Designing a minibinder against ComFB

The target was the competence protein ComFB from Bacillaceae.

Target sequence: MTVKNAMEDIVKAMIIEHKDNLKLTCTCDRCLADLLALSLNHLPPMYVVDDKHKPYVAAKYMVNTQEHANILTTITRAGAKIAANPHCQNDKNQ

Starting binder sequence: SNNFDVENFSPHQKRVYQQIMNDPAFIRKFQRLERKLERLSAIYEAGEDSDEDVKQVKEVAETLKRMLKPYSIPEVLAVAAALAAN

Folding the sequences together gives this model.
């Protein structure tokens, strides 16, 4: 028995769409994953059982422009934190 | 309800807010997409949705994405406030 957090794909897509506007110092896969995780940890989850439900949830967050804007603000704040201290430098050339 | 503090918007946000408030075609298009999604969601909740209905849901989301694309992240707040006022 499994559930899935529909916010994962929604936030990932929004990060990819807006990454040039987020003022990130590094956009490597590690930094984007850190950004995704930090953003998700500041957003309520939206659990679904069925993958078919995910497009409906994503569209609802687009129509609810206040919630859409809240997610963008959360991503922007998380992006500022990652840009100030990119974690990819911690693992580089070990 | 909405919690937008329009009085504290930046000058650019205020310009966007007024632009949307003065654009009934934009508002009506948004409202049509909102109603379409309500219909499609009801079909899904009834267990009757088809692959074409899922395609239509994705097209609603893509159309909304295109409508918001011209706006910077702070400006999307102003768009949301204008839509909520209508």
């Amino acid at each position: 028995m499994t559930v899935k957090n529909a916010m994962e794909d929604i936030v990932k897509a929004m990060i990819i769409e807006h990454k040039d506007n987020l003022k990130l110092t590094c956009t490597c896969d590690r930094c984007l994953a850190d950004l995704l995780a930090l953003s998700l940890n500041h957003l309520p989850p939206m659990y679904v059982v069925d993958d078919k439900h995910k497009p409906y949830v994503a569209a609802k967050y687009m129509v609810n422009t206040q919630e859409h804007a809240n997610i963008l603000t959360t991503i922007t704040r998380a992006g500022a934190k990652i840009a100030a201290n990119p974690h990819c430098q911690n693992d580089k050339n070990q | 309800s909405n919690n937008f503090d329009v009085e504290n918007f930046s000058p650019h946000q205020k310009r966007v807010y007024q632009q949307i408030m003065n654009d009934p075609a934009f508002i009506r298009k948004f409202q049509r997409l909102e109603r379409k999604l309500e219909r499609l969601s009801a079909i899904y909740e009834a267990g009757e949705d088809s692959d074409e209905d899922v395609k239509q849901v994705k097209e609603v989301a893509e159309t909304l994405k295109r409508m918001l694309k011209p706006y910077s992240i702070p400006e999307v707040l102003a768009v949301a406030a204008a839509l909520a006022a209508n």

All structures and effects on binding described here were predicted by computation, and none was measured in an experiment.

The first design made two mutations in the starting binder, N2H/E34L, and the predicted effect was strongly negative. The binder's Asn2, in the N-terminal loop, had made no consistent contact, while Glu34 in helix 2 had rested against the target's Val63. The mutant could not be placed reliably on the target, and the loss could not be assigned to either mutation. The starting binder remained the working design, the base for further mutations.

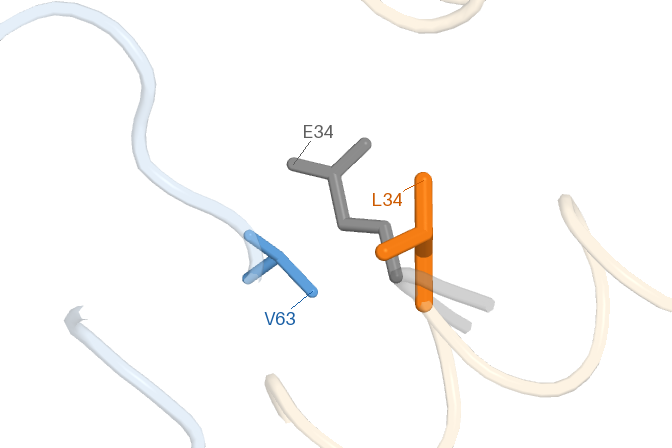
E34L is shown beside the target's Val63, with the old side chain in gray, the new one in orange and the target residue in blue. Throughout, dashed lines are the polar contacts of just the one model drawn; a bond that most other predictions lack is treated as absent in the text.

E45A/D53N gave a large predicted loss. It removed two negative charges, in helices 2 and 3, at positions with little or no target contact. Nearby, the binder's Asp49 lost its hydrogen bond and packing with the target's Tyr56 and came close to the like-charged target Asp50. Binder Val54 also left Tyr56. These indirect changes may have outweighed a new salt bridge from binder Asp51 to target Lys52.

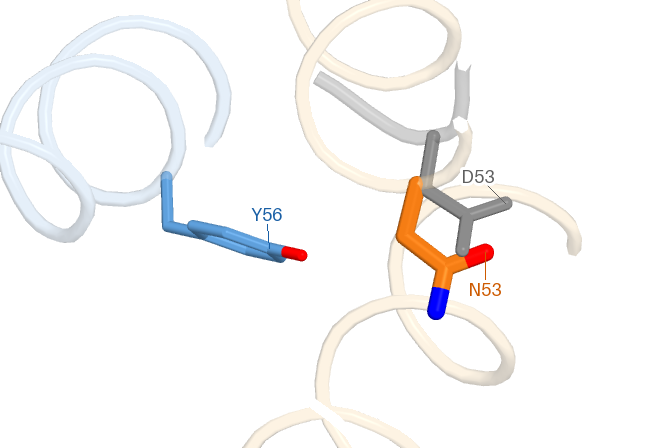
D53N is shown with the target's Tyr56.

D49Y, in the loop between helices 2 and 3, was computed to be highly unfavorable. The aspartate had formed a salt bridge with the target's Lys52 and had both hydrogen-bonded to and packed against its Tyr56. With tyrosine, no dependable binding arrangement emerged. A bulky ring may have fitted poorly in this loop, though the charge had been removed as well.

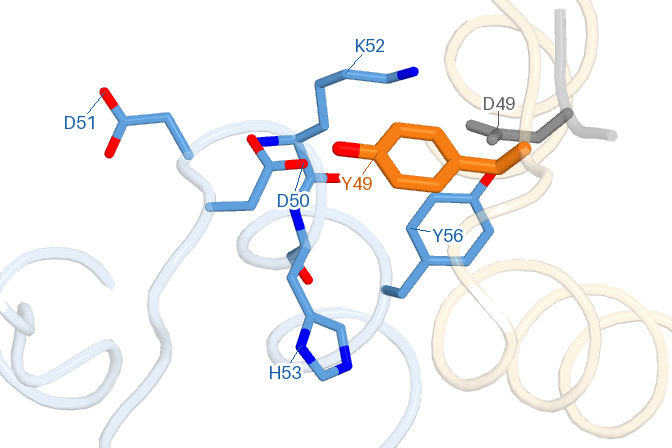
D49Y is laid onto the earlier design's pose, with target residues Asp50, Asp51, Lys52, His53 and Tyr56.

A80Y, in helix 4, left predicted binding about the same. Alanine had touched only the target's Thr65, whereas tyrosine also reached His68 and hydrogen-bonded to the backbone of Met62. Other contacts were both gained and lost, which may have evened out the result, and the mutation was not kept.

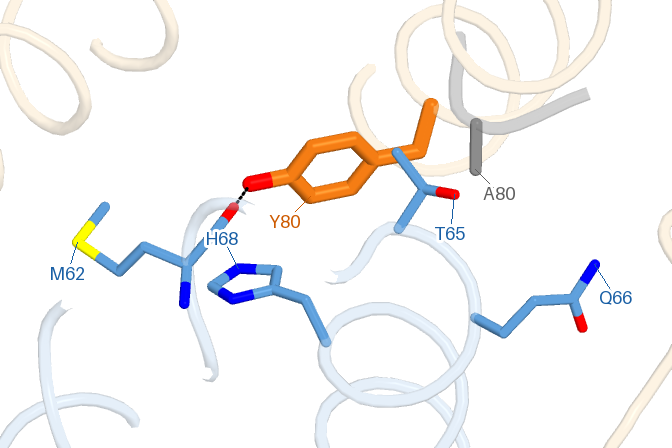
A80Y is shown among the target's Met62, Thr65, Gln66 and His68.

A80L, at the same position, was predicted to weaken binding greatly. The binder shifted on the target, leaving the leucine without a steady partner. Binder Phe30 lost target Thr65, binder Lys65 lost target Glu17, and the salt bridge to target Lys52 passed from Asp49 to Asp51 of the binder. Since the larger tyrosine had been tolerated, the shift seemed a likelier explanation than size alone.

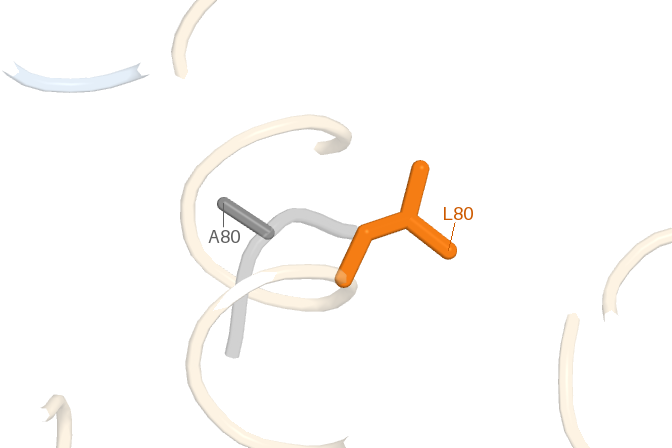
A80L is shown with the old binder laid onto the new pose and no target residue near enough to draw.

The next design carried E34L alone and was far inferior by the score. Leucine lay against the target's Val63 as glutamate had, but binder Asp49 lost its salt bridge with target Lys52, and binder Val76 left target Ala69. The local contact did not explain the result. E34L was thus enough for a large predicted loss without N2H, even though it placed a nonpolar side chain beside a nonpolar partner.

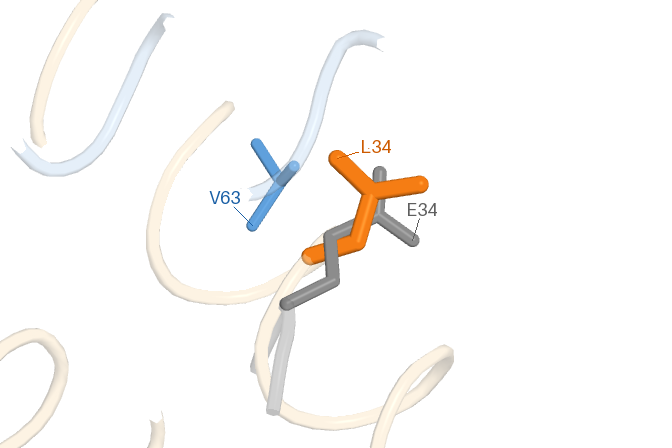
E34L is shown next to the target's Val63.

For L40Q, in helix 2, the predicted effect was neutral. Both leucine and glutamine only grazed the target's Tyr56, suggesting that polarity mattered little at this edge of the interface. The starting binder was still the working design.

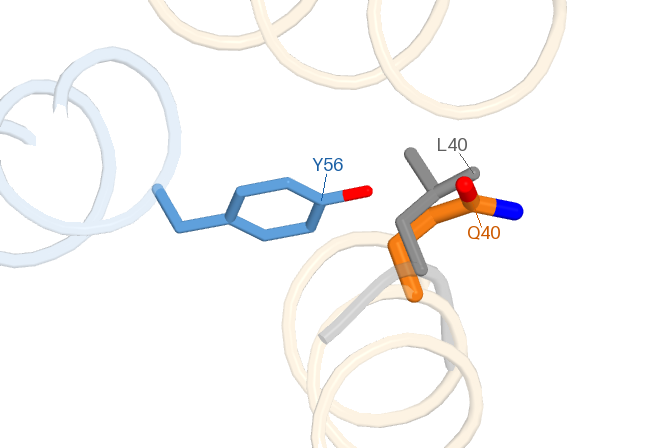
L40Q is shown with the target's Tyr56.

E34F/V54M had a strongly negative predicted effect. The binder's Glu34 had contacted target Val63, and its Val54, in helix 3, had sat against target Pro55 and Tyr56. With both side chains enlarged, the complex could not be modelled with confidence. Crowding or the removal of Glu34 could have been responsible, but the two mutations were not separated.

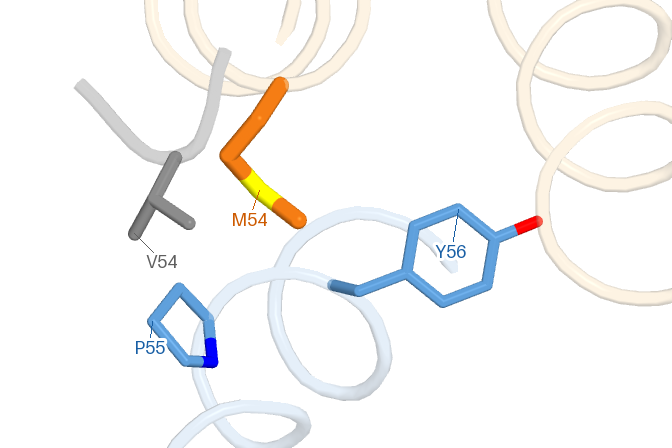
V54M is shown with the target's Pro55 and Tyr56.

L64V, in helix 3, was predicted to strengthen binding. Leucine had touched the target's Met62 and Val63, and the shorter valine kept only Met62. Meanwhile binder Lys65 gained contact with Met62, and binder Phe4 replaced Val76 as a partner of target Ala69. A smaller nonpolar side chain may have let the neighboring surfaces settle together. This became the working design.

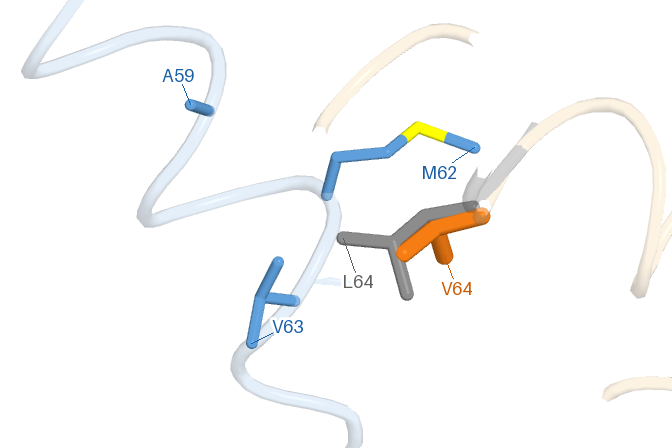
L64V is shown with the target's Ala59, Met62 and Val63.

Adding L37Y/K65R gave a predicted gain. In helix 2, tyrosine covered the same target residues as leucine had: Ala59, Lys60 and Val63. In helix 3, arginine stayed against target Met62 and formed a salt bridge with Glu17, where lysine had only packed. Arginine's broad charged group is well suited to pairing with a carboxylate. Binder Tyr44 also gained a hydrogen bond to target His53, and binder Leu77 reached target Thr73. Neither mutation could be credited alone, and both joined L64V in the working design.

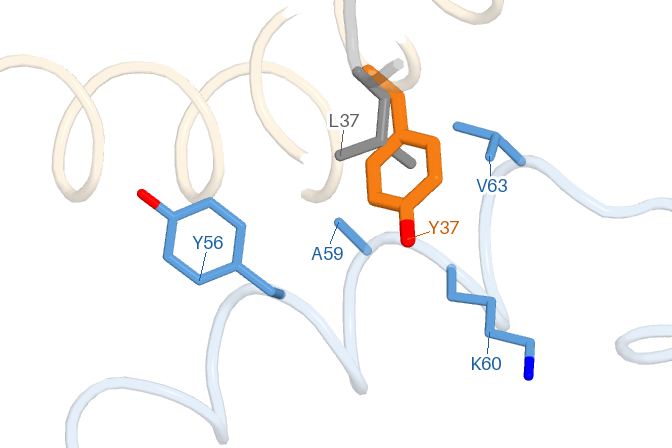
L37Y is shown with the target's Tyr56, Ala59, Lys60 and Val63.

L40M made no appreciable difference to predicted binding and was set aside. Methionine, like leucine and glutamine at this position, merely brushed the target's Tyr56. A hydrogen bond appeared between binder Tyr37 and the backbone of that residue, without evident benefit.

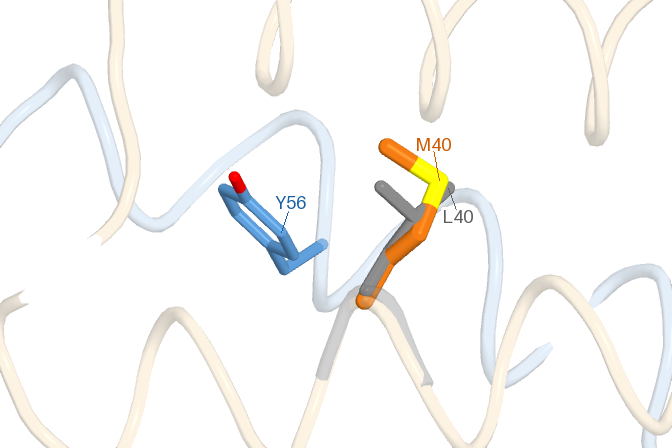
L40M is shown beside the target's Tyr56.

The design with S41R/Y44N, both in helix 2, was about level with the working design by the score. Arginine, like serine, hardly reached the target's Tyr56. Asparagine gave up packing against target His53 but kept the hydrogen bond to it and the contact with Tyr56, so a smaller polar residue apparently did much of the tyrosine's job. The pair was not carried forward.

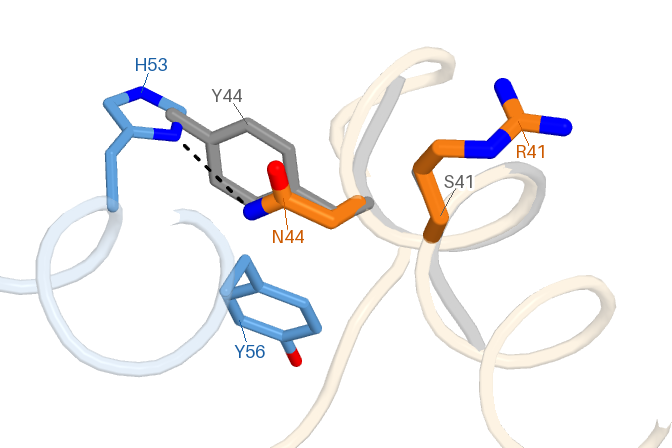
S41R/Y44N is shown with the target's His53 and Tyr56.

N2P was computed to be neutral. Both asparagine and proline lay at the fringe of the interface, just within reach of the target's Gln66. Binder Tyr44 lost its hydrogen bond to target His53, which suggested that this bond contributed little. The working design kept Asn2.

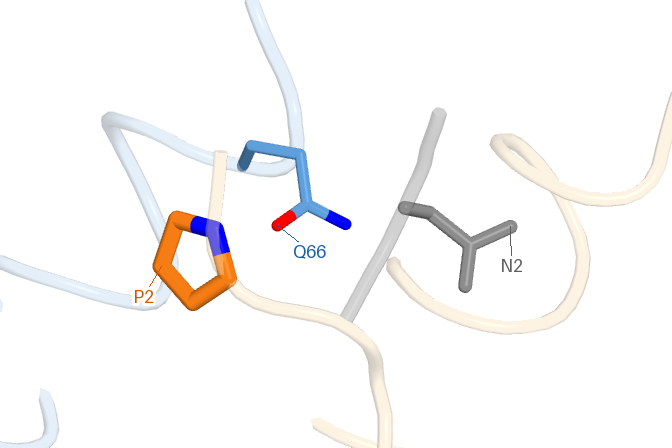
N2P is shown near the target's Gln66, with the old binder laid onto the new pose.

D49N brought neither a predicted gain nor a loss. In the working design, the aspartate held the target's Lys52 through a salt bridge and a backbone hydrogen bond, and its Tyr56 through a hydrogen bond and packing. Asparagine only skimmed both. These polar contacts therefore appeared dispensable here, and the earlier result with tyrosine may have owed more to bulk than to charge, although it came from a different background. Asp49 was retained.

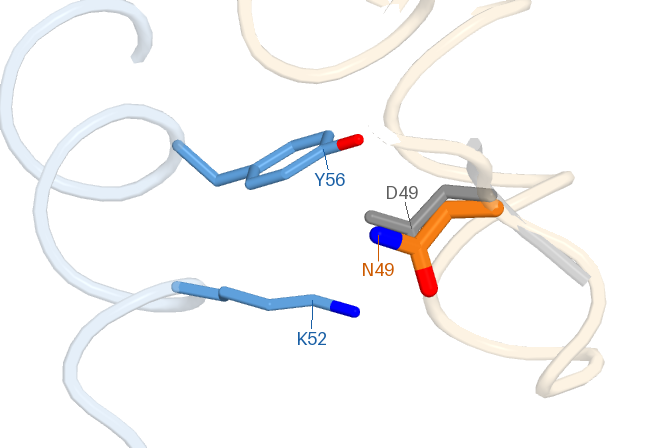
D49N is shown with the target's Lys52 and Tyr56.

With L68M, in helix 3, predicted binding was essentially unchanged. Leucine had leaned on the target's His68, while the more flexible methionine scarcely met it. That contact was probably a minor one, and the mutation was not adopted.

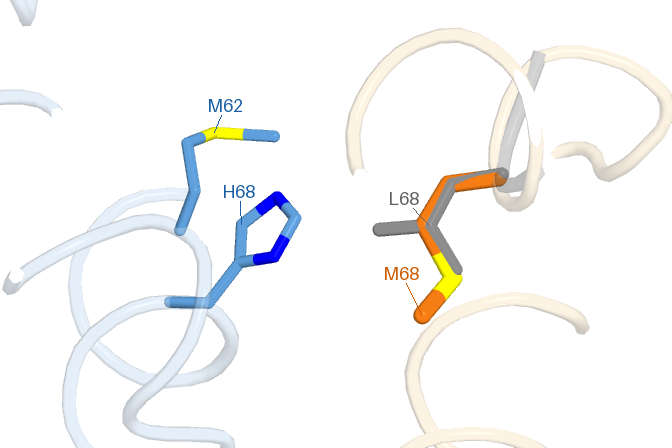
L68M is shown with the target's Met62 and His68.

D49A/K69R had a neutral predicted effect. Alanine lost the aspartate's polar contacts with the target's Lys52 and Tyr56. In helix 3, arginine formed a salt bridge with target Glu17, which Lys69 had hardly reached. The changes might have cancelled, but given the result for D49N, both might simply have been small. The working design stayed as it was.

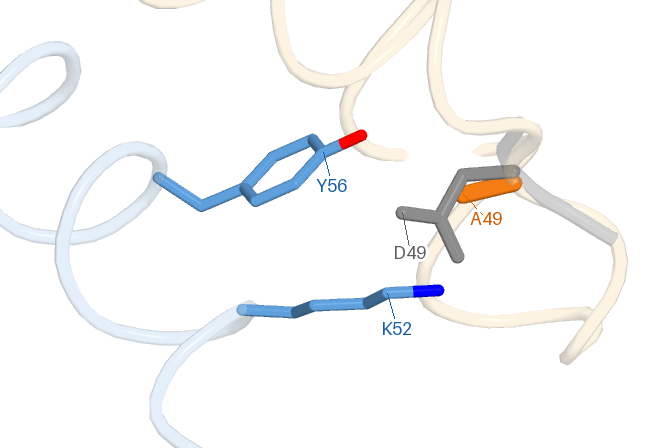
D49A is shown with the target's Lys52 and Tyr56.

F30I/Y37R, in helix 2, was comparable to the working design by the score. Isoleucine lost most of the phenylalanine's contact with the target's Val63 and Thr65, while binder Val64 picked up Val63. Arginine lay across target Ala59, Lys60 and Val63 as tyrosine had, plausibly using the nonpolar part of its long side chain. Neither mutation was kept.

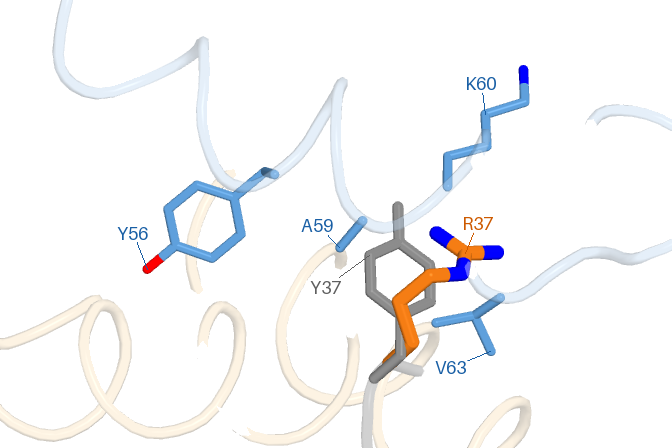
Y37R is shown with the target's Tyr56, Ala59, Lys60 and Val63.

A80L, now made in the design carrying L37Y/L64V/K65R, was computed to be favorable. Where alanine had touched only the target's Thr65, leucine packed against Thr65, His68 and Ala69. Binder Arg65 added packing against target Glu17, although the binder's Leu68 and Leu83 lost their respective contacts with His68 and Thr65. In the starting binder, this same mutation had shifted the complex and given a large predicted loss. The intervening mutations may have steadied the binder enough for leucine to fill the space. A80L entered the working design.

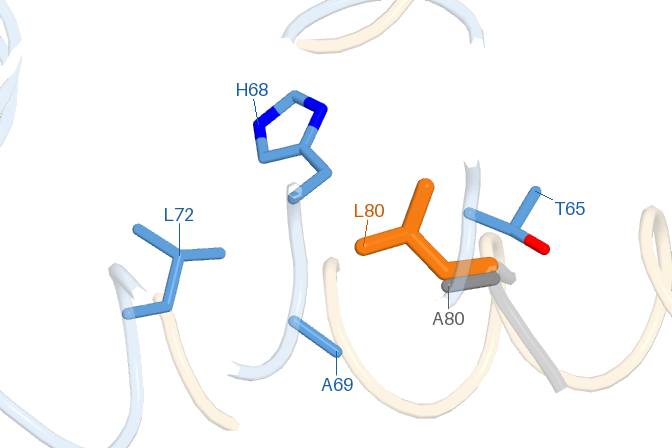
A80L is shown with the target's Thr65, His68, Ala69 and Leu72.

L80F produced no clear change in predicted binding. Phenylalanine met the same target residues as leucine, namely Thr65, His68 and Ala69, with some exchange of contacts elsewhere along helix 4. The ring seemed to add nothing to what leucine supplied, and Leu80 stayed.

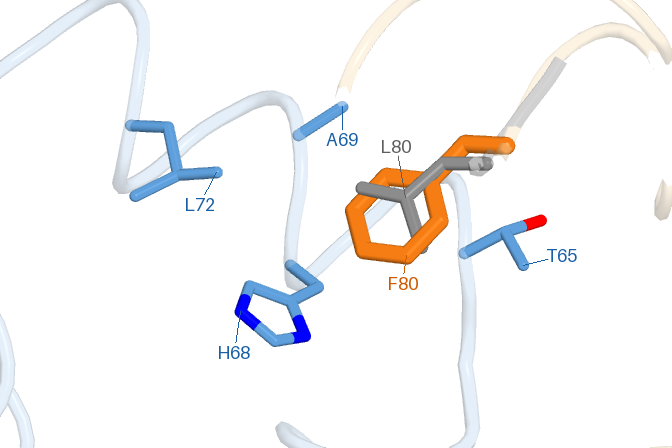
L80F is shown with the target's Thr65, His68, Ala69 and Leu72.

The best design overall carried L37Y/L64V/K65R/A80L. It was far superior to the starting binder by the score, and its interface was predicted with confidence.

Final binder sequence: SNNFDVENFSPHQKRVYQQIMNDPAFIRKFQRLERKYERLSAIYEAGEDSDEDVKQVKEVAETVRRMLKPYSIPEVLAVLAALAAN

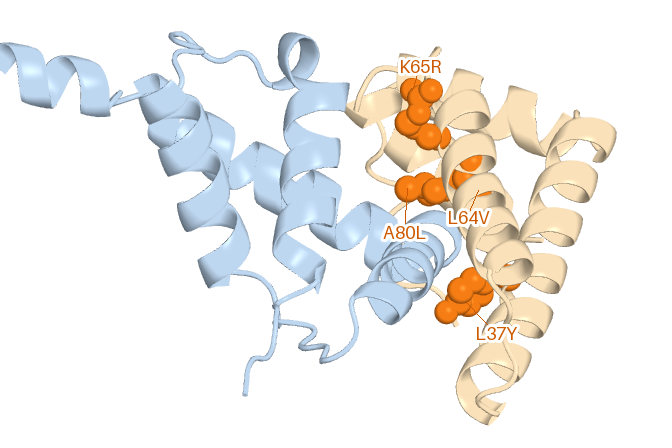
The whole final complex is shown with the target in pale blue, the binder in pale orange and the side chains that differ from the start as orange spheres.

Taken together, the predictions favored a binder that covered the helical surface of ComFB with mostly nonpolar side chains of fitting size. At the center, they preferred valine to leucine at binder position 64, against target Met62. They favored Tyr37, across target Ala59, Lys60 and Val63, in combination with Arg65, paired with target Glu17. Once those were present, leucine or phenylalanine at position 80 suited the target's Thr65, His68 and Ala69. Around them, the binder's Val54 and Val57 met target Tyr56, its Ala61 met target Ala59 and Met62, and its Phe4 and Phe30 met target Thr65. In helix 4, Ile73 covered the target's His18, Asn21 and Leu22, while Val76 and Leu77 covered its Leu72.

The predictions were more tolerant at the edges, accepting glutamine or methionine at binder position 40 and, in the later designs, small uncharged residues at position 49. They argued against tyrosine at 49, leucine in place of Glu34, the pairs E34F/V54M and E45A/D53N, and leucine at 80 without the accompanying mutations in helices 2 and 3.